Engineer: The target is a DUF4298 domain-containing protein from Bergeyella porcorum, possibly just one domain of it: MTQEQIKTIKEQEQNLKSASDFLEKATALLEEWKSLQPKIQSLEAYYYSPQWQKDYERSNQTSLDFPHGVLSEDAVYLFLAHQQQTAIDYIKLMANILDSKPSK

The starting design is a 79-residue minibinder: SSPAKRAMLDAADALQLVGDGDPAARPYMERVRRIVDRMRREGGDSLSETTRAVLRALDEILRALAERKPIQRAIKERR

This is the structural model for those sequences.
């Protein structure tokens, strides 16, 4: 076995380890994102509800002594837009990963 | 270049347009539907499991897009 063959094997072994480690983490994060969906749906429903409007107006009239970024004009909107852009980026990545040669 | 890749990219474009509230999303959704239907007709039992999974995912995306509302701020342009 030549030094070039040995070098290639070592490089590809490292590539396999790096890619495998990343994919395990990505899979765990995907499962976490799936489990988060009911909370995101609840947040979205609140943001677009009449109750959010009342709470938003009240927060401008009274100092609140707890974190209330959810009542900002933009926080939930920006999160929803970011989640959608992330989903678009994932679809495009999957299209490239799953792209196969024409059938034959 | 593959039909599956074309359909996924069209679904991504449709998703962006739906989020923007742009009715131009509909032609993309219709094209995705046509590609999926053609692949099932022409492939039948010869489709790989990976391809079948992609087609099922595209069906779910189309269903979700049909019900999806534009992403808007809750406070409209009134001040």
């Amino acid at each position: 076995m030549t030094q070039e063959q040995i070098k290639t094997i070592k490089e590809q072994e490292q590539n396999l380890k790096s890619a495998s480690d990343f994919l395990e983490k990505a899979t765990a994060l995907l499962e976490e994102w799936k489990s988060l969906q009911p909370k995101i749906q609840s947040l979205e429903a609140y943001y677009y509800s009449p109750q959010w409007q009342k709470d938003y107006e009240r927060s401008n009239q009274t100092s609140l002594d707890f974190p209330h970024g959810v009542l900002s004009e933009d926080a939930v909107y920006l999160f929803l837009a970011h989640q959608q852009q992330t989903a678009i980026d994932y679809i495009k990545l999957m299209a490239n990963i799953l792209d196969s040669k024409p059938s034959k | 270049s593959s039909p599956a890749k074309r359909a996924m990219l069209d679904a991504a474009d449709a998703l962006q347009l739906v989020g923007d509230g742009d009715p131009a999303a509909r032609p993309y959704m219709e094209r995705v539907r046509r590609i999926v239907d053609r692949m099932r007709r022409e492939g039948g039992d010869s489709l790989s499991e990976t391809t079948r999974a992609v087609l099922r995912a595209l069906d779910e995306i189309l269903r979700a897009l049909a019900e999806r509302k534009p992403i808007q701020r809750a406070i409209k342009e009134r001040r």

Analyst: All the structures and binding changes we discuss are a computational model's predictions, not experimental observations.

Engineer: What does A74V do to the starting design?

Analyst: It leaves predicted binding about the same. A74, in the binder's fourth helix, rests against target Y47 and W52 and forms backbone hydrogen bonds with Y47 and Q53. Valine also reaches Y48, but its hydrogen bond to Q53 gives way to simple contact. The gain and loss may cancel, and alanine stays.

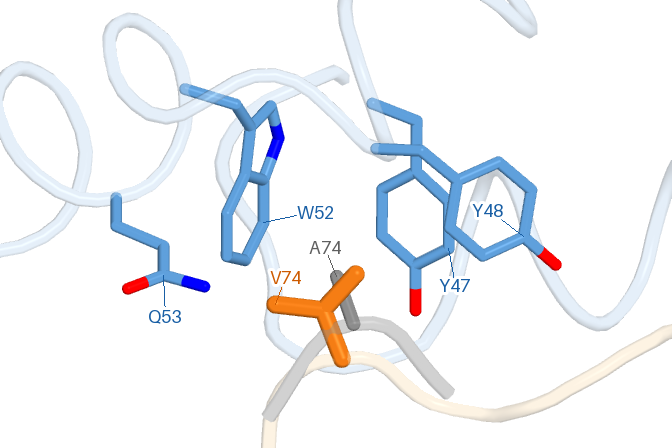
A74V beside target Y47, Y48, W52 and Q53, with the old side chain gray, the new one orange and target residues blue. Throughout, dashed lines are the polar contacts of just the one model drawn; the discussion ignores those that don't recur across predictions.

Engineer: What about R73A?

Analyst: The calculation strongly disfavors it. R73, in the loop before the binder's fourth helix, forms a salt bridge with target D74 and lies against Y77. With alanine, the binder has no reliable placement on the target. The mutation removes both charge and bulk, so it cannot tell us which matters.

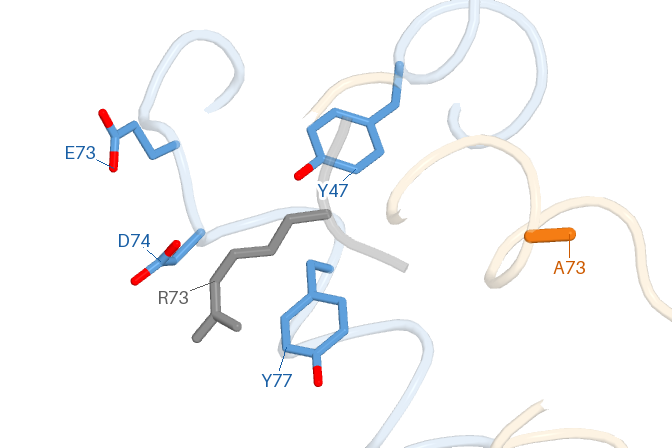
R73A laid onto the earlier design's pose, with target Y47, E73, D74 and Y77.

Engineer: How does M8Y fare?

Analyst: The calculation has no real preference. In the binder's first helix, M8 touches target M94 and A95. Tyrosine keeps A95 and trades M94 for I91 and L98, while binder K5 loses its hydrogen bond to target N96. This nonpolar patch seems to accept a ring without rewarding it, so methionine remains.

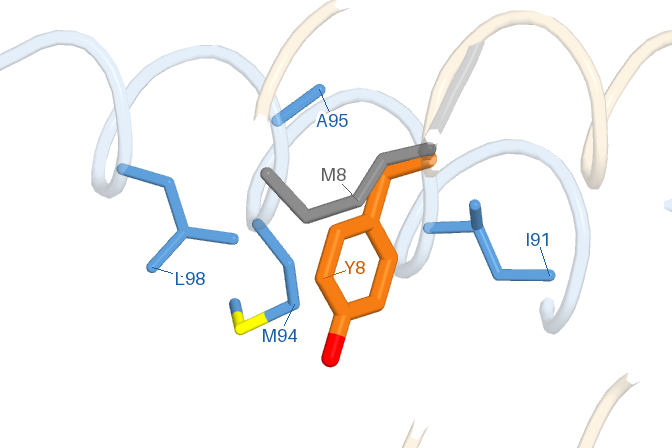
M8Y with target I91, M94, A95 and L98.

Engineer: And A12L+A74L?

Analyst: That variant is a much poorer predicted binder, and its position on the target becomes uncertain. Binder A12, in the first helix, sits against target I91 and K92, and binder A74 against Y47 and W52. Alanines often fit where surfaces approach closely, so leucine may crowd either site. I cannot separate their effects.

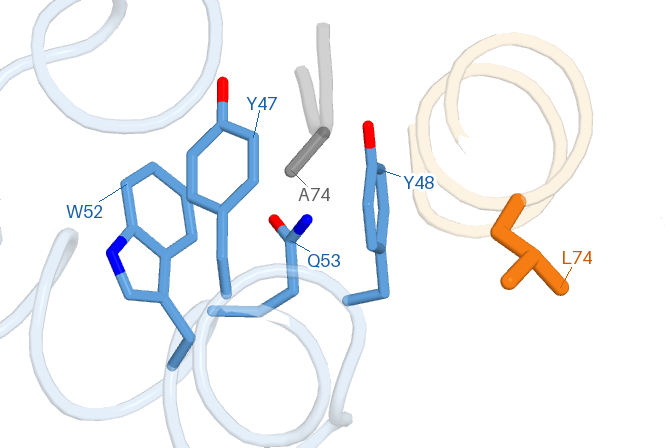
A74L laid onto the earlier design's pose, with target Y47, Y48, W52 and Q53.

Engineer: What happens with I71V+A74K?

Analyst: The pair is disfavored by the calculation. Binder I71, in the loop, nestles among target Y77, L80, A81 and Q84, and the shorter valine no longer reaches Q84. K74 adds hydrogen bonds to the target backbone at Y47, Y48 and S49 but loses the one to Q53. Binder R73 also fits less closely against target D74. Either mutation could be responsible, and the new hydrogen bonds evidently do not compensate.

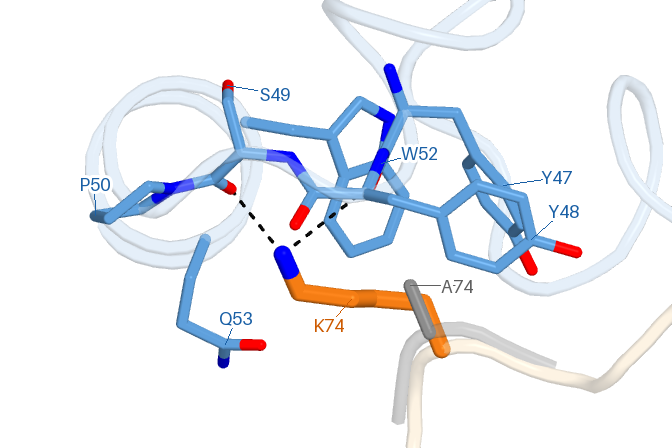
A74K with target Y47, Y48, S49, P50, W52 and Q53.

Engineer: What does L9Q give?

Analyst: A far poorer predicted binder, with no dependable bound arrangement. L9, on the binder's first helix, lies against target K92 and A95. Lysine has a long hydrocarbon stem, which together with alanine can offer leucine a nonpolar surface. Glutamine is similar in size but polar, which suggests that hydrophobic contact matters here.

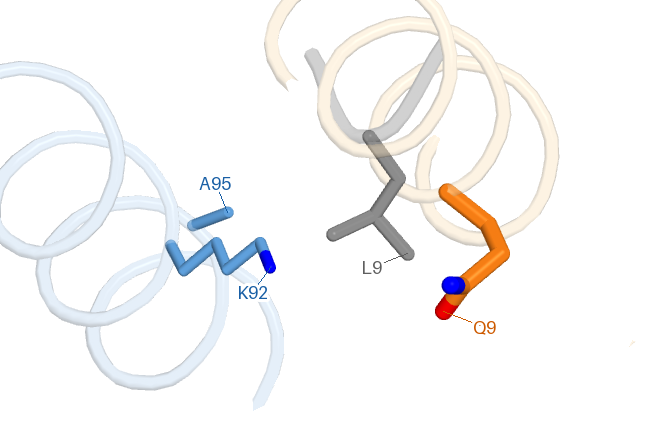
L9Q with target K92 and A95.

Engineer: How about I61L+I75S?

Analyst: This is a better predicted binder and becomes the running best. I61, in the binder's third helix, has no persistent target contact, and leucine only grazes I91. In the fourth helix, I75 leans on target W52, Y56 and E73, whereas S75 gives these up and makes a backbone hydrogen bond to Q53. Binder R73 loses some contact with target D74. These changes don't clearly explain the gain or single out a mutation, and both go forward.

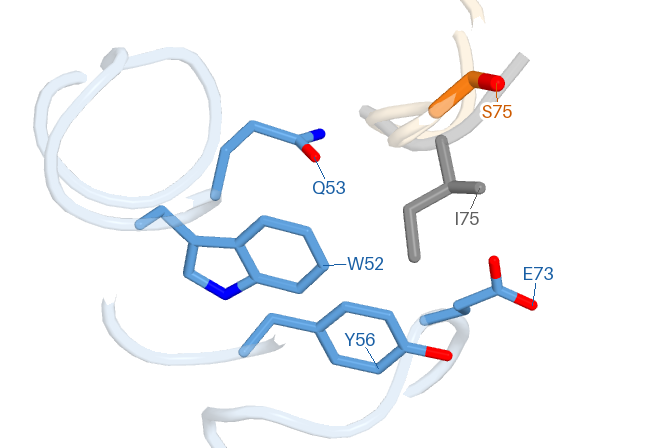
I75S with target W52, Q53, Y56 and E73.

Engineer: On that new background, what does L9A+S75K do?

Analyst: It is heavily disfavored by the calculation. Alanine at binder position 9 loses leucine's steady contact with target K92 and A95. K75 merely brushes target W52 and Q53, without the backbone hydrogen bond seen with serine. Losing leucine is a plausible cause, given L9Q, but the lysine may contribute.

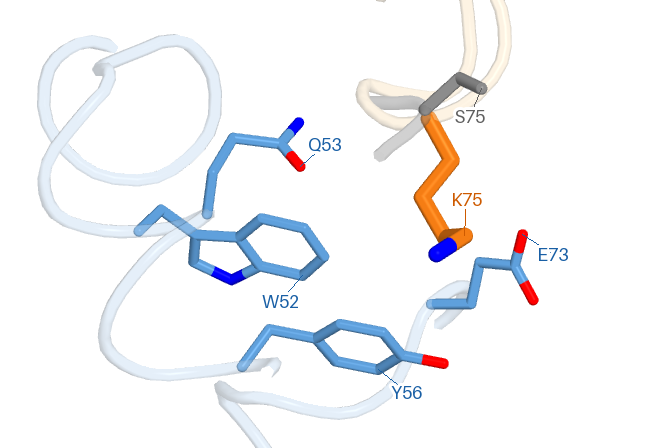
S75K with target W52, Q53, Y56 and E73.

Engineer: What about L15V?

Analyst: The calculation favors it, so V15 joins L61 and S75 in the running best. In the binder's first helix, L15 touches target Q84 and I88 and forms a backbone hydrogen bond to Q84. Valine stays against both but drops the hydrogen bond. A shorter side chain may let the helices settle together more comfortably, although the contacts alone don't account for the improvement.

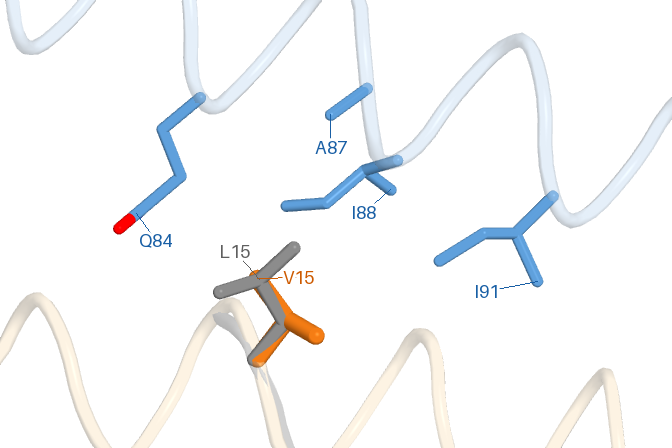
L15V with target Q84, A87, I88 and I91.

Engineer: And V15I+I71F?

Analyst: Together they make a much poorer predicted binder. I15 touches the same target residues as valine, Q84 and I88. In the binder's loop, I71 now rests on target Y77, L80 and Q84, and phenylalanine exchanges Y77 for A81. The rigid ring may fit badly, or the extra bulk at 15 may hurt. The pair leaves that open.

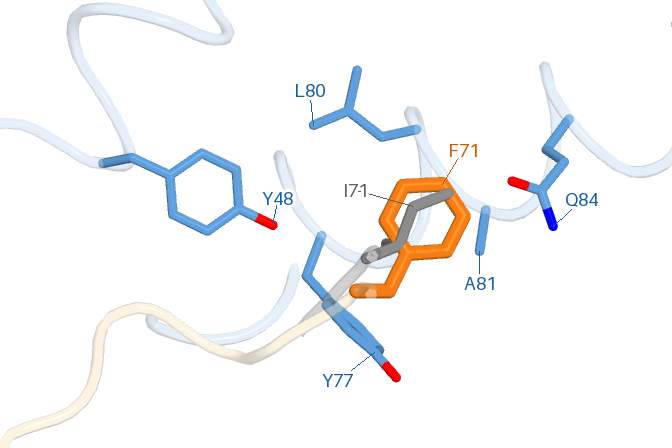
I71F with target Y48, Y77, L80, A81 and Q84.

Engineer: What comes of Q72M+R73I?

Analyst: Predicted binding barely changes, and neither mutation is kept. Binder position 72 hydrogen-bonds to target Y48 through its backbone, which methionine does just as glutamine did. I73 loses the salt bridge to target D74 but keeps Y77 and touches E73. Set beside R73A, this suggests that covering Y77 with a sizable side chain matters more than charge.

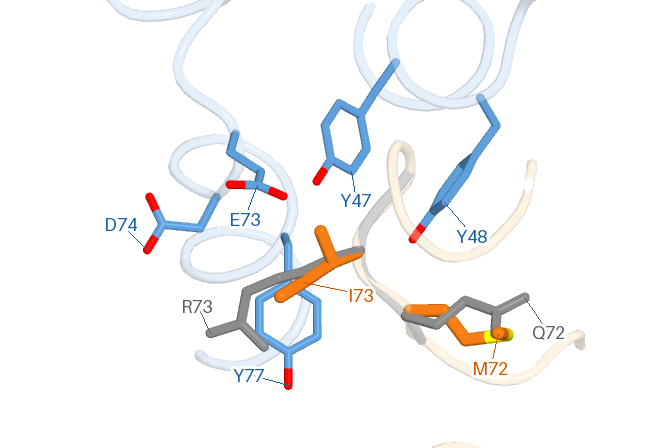
Q72M+R73I with target Y47, Y48, E73, D74 and Y77.

Engineer: Does E77T change anything?

Analyst: It is essentially neutral in the calculation. E77, in the binder's fourth helix, has no lasting contact with the target, and threonine only skims Q53. The position appears peripheral, and glutamate stays.

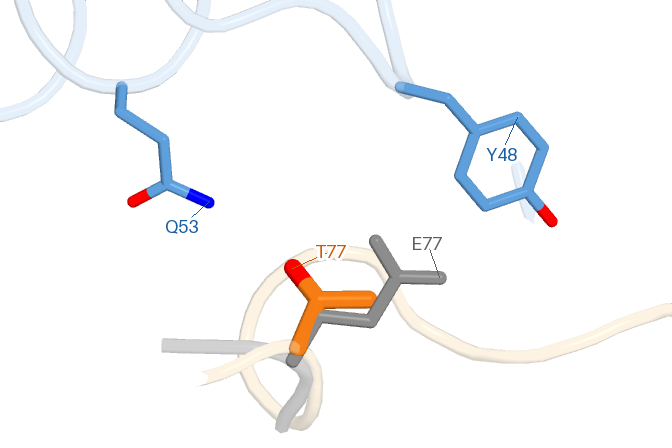
E77T with target Y48 and Q53.

Engineer: How does M8D+V54I turn out?

Analyst: It is a far poorer predicted binder, for which no convincing complex emerges. In the running best, binder M8 lies against target M94, A95 and L98, while V54, in the third helix, just grazes L98. Burying aspartate's charge on that nonpolar patch should be costly, which fits the tolerance of tyrosine there. It is the likelier cause, but V54I is not seen alone.

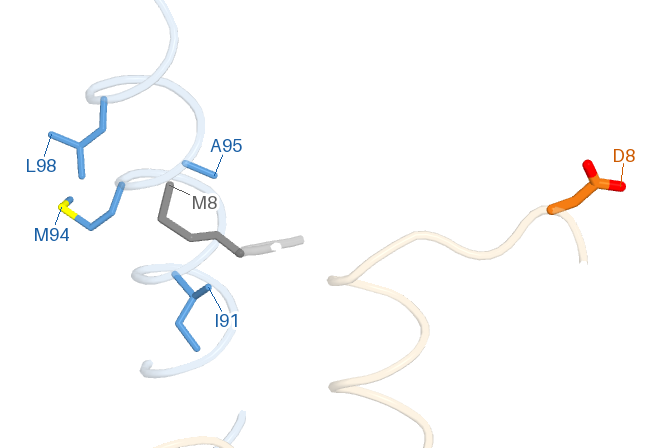
M8D laid onto the earlier design's pose, with target I91, M94, A95 and L98.

Engineer: What about R73L by itself?

Analyst: The calculation rates it about level with the running best, so arginine stays. Leucine cannot form the salt bridge, yet it lies against target E73, D74 and Y77. This time there is no accompanying mutation, which strengthens the inference that enough nonpolar bulk can stand in for arginine, while alanine is too small.

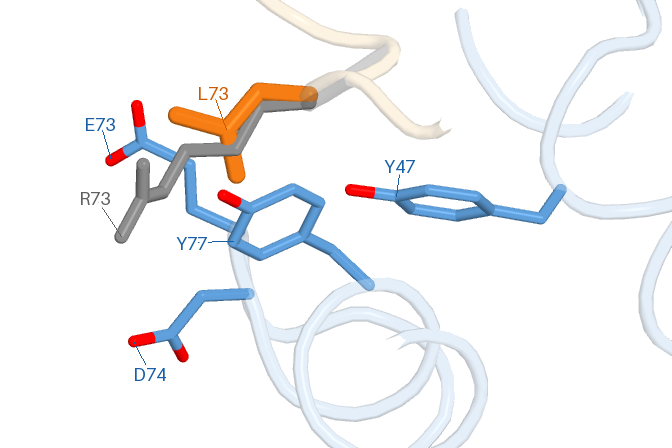
R73L with target Y47, E73, D74 and Y77.

Engineer: And I71E+R73Q?

Analyst: That combination is sharply disfavored by the calculation, and the binder's placement is no longer reliable. Glutamate puts a charge where isoleucine meets target Y77, L80 and Q84. Glutamine at binder position 73 offers neither arginine's salt bridge nor leucine's hydrophobic surface. Either change, or both, could unsettle the loop.

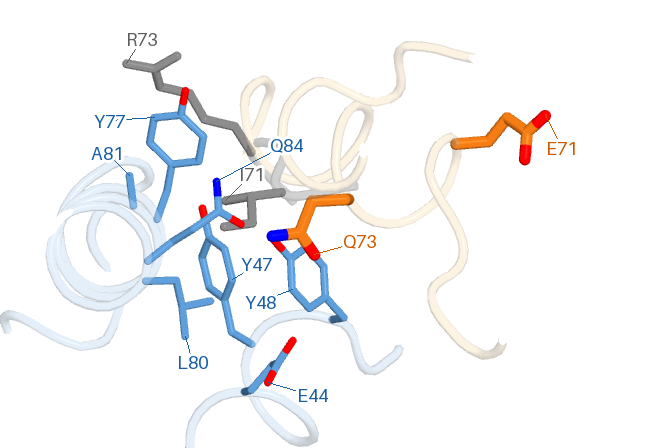
I71E+R73Q laid onto the earlier design's pose, with target residues including Y47, Y48, Y77, L80, A81 and Q84.

Engineer: What does L9H do?

Analyst: It gives a poorer predicted binder, though the drop is smaller than with L9Q on the starting design. Histidine keeps contact with target K92 but loses A95. Its flat, polar ring presumably replaces only part of leucine's nonpolar surface, so L9 is retained.

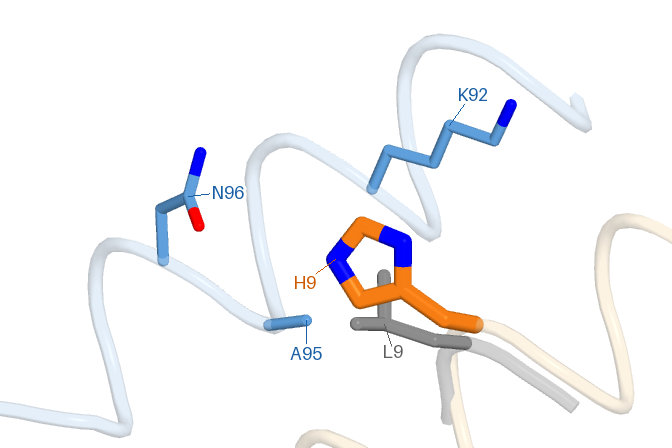
L9H with target K92, A95 and N96.

Engineer: Which design is best overall?

Analyst: The one carrying L15V+I61L+I75S, a far better predicted binder than the start, with a confidently modelled interface. In this complex, binder S75 touches and hydrogen-bonds to target E73, so its partner varies between predictions.

Its sequence is: SSPAKRAMLDAADAVQLVGDGDPAARPYMERVRRIVDRMRREGGDSLSETTRAVLRALDELLRALAERKPIQRASKERR

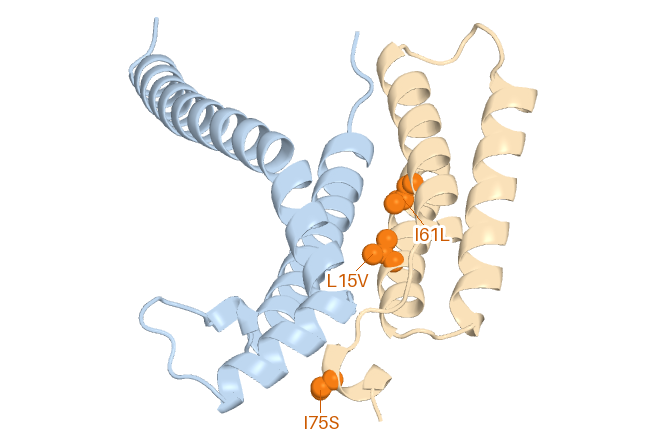
The final complex, with the target pale blue, the binder pale orange and the side chains that differ from the start as orange spheres.

Engineer: So what does this target want from a binder?

Analyst: The predictions favor two contact regions. In one, the binder's first helix follows the target from Q84 to D99. It does best with leucine at 9 against K92 and A95, a large uncharged side chain at 8 over M94, A95 and L98, and valine rather than leucine at 15 against Q84 and I88. A12 is probably best kept small. Binder S2 and K5 make polar contacts with target D99, and binder Q16 and R68 meet I88 and Q84 respectively, but these four are never varied.

In the other, the binder's loop and fourth helix cover the aromatic surface around target Y47, Y48, W52 and Y77. There the predictions favor isoleucine at 71, arginine or a bulky aliphatic residue at 73, alanine or valine at 74, and backbone hydrogen bonds from 72 and 74. Serine at 75 is favored together with leucine at 61.

The clearest things to avoid are glutamine or histidine at 9 and alanine at 73. On the weaker evidence of paired mutations, the predictions also argue against negative charge at 8 or 71 and long side chains at 12 or 74.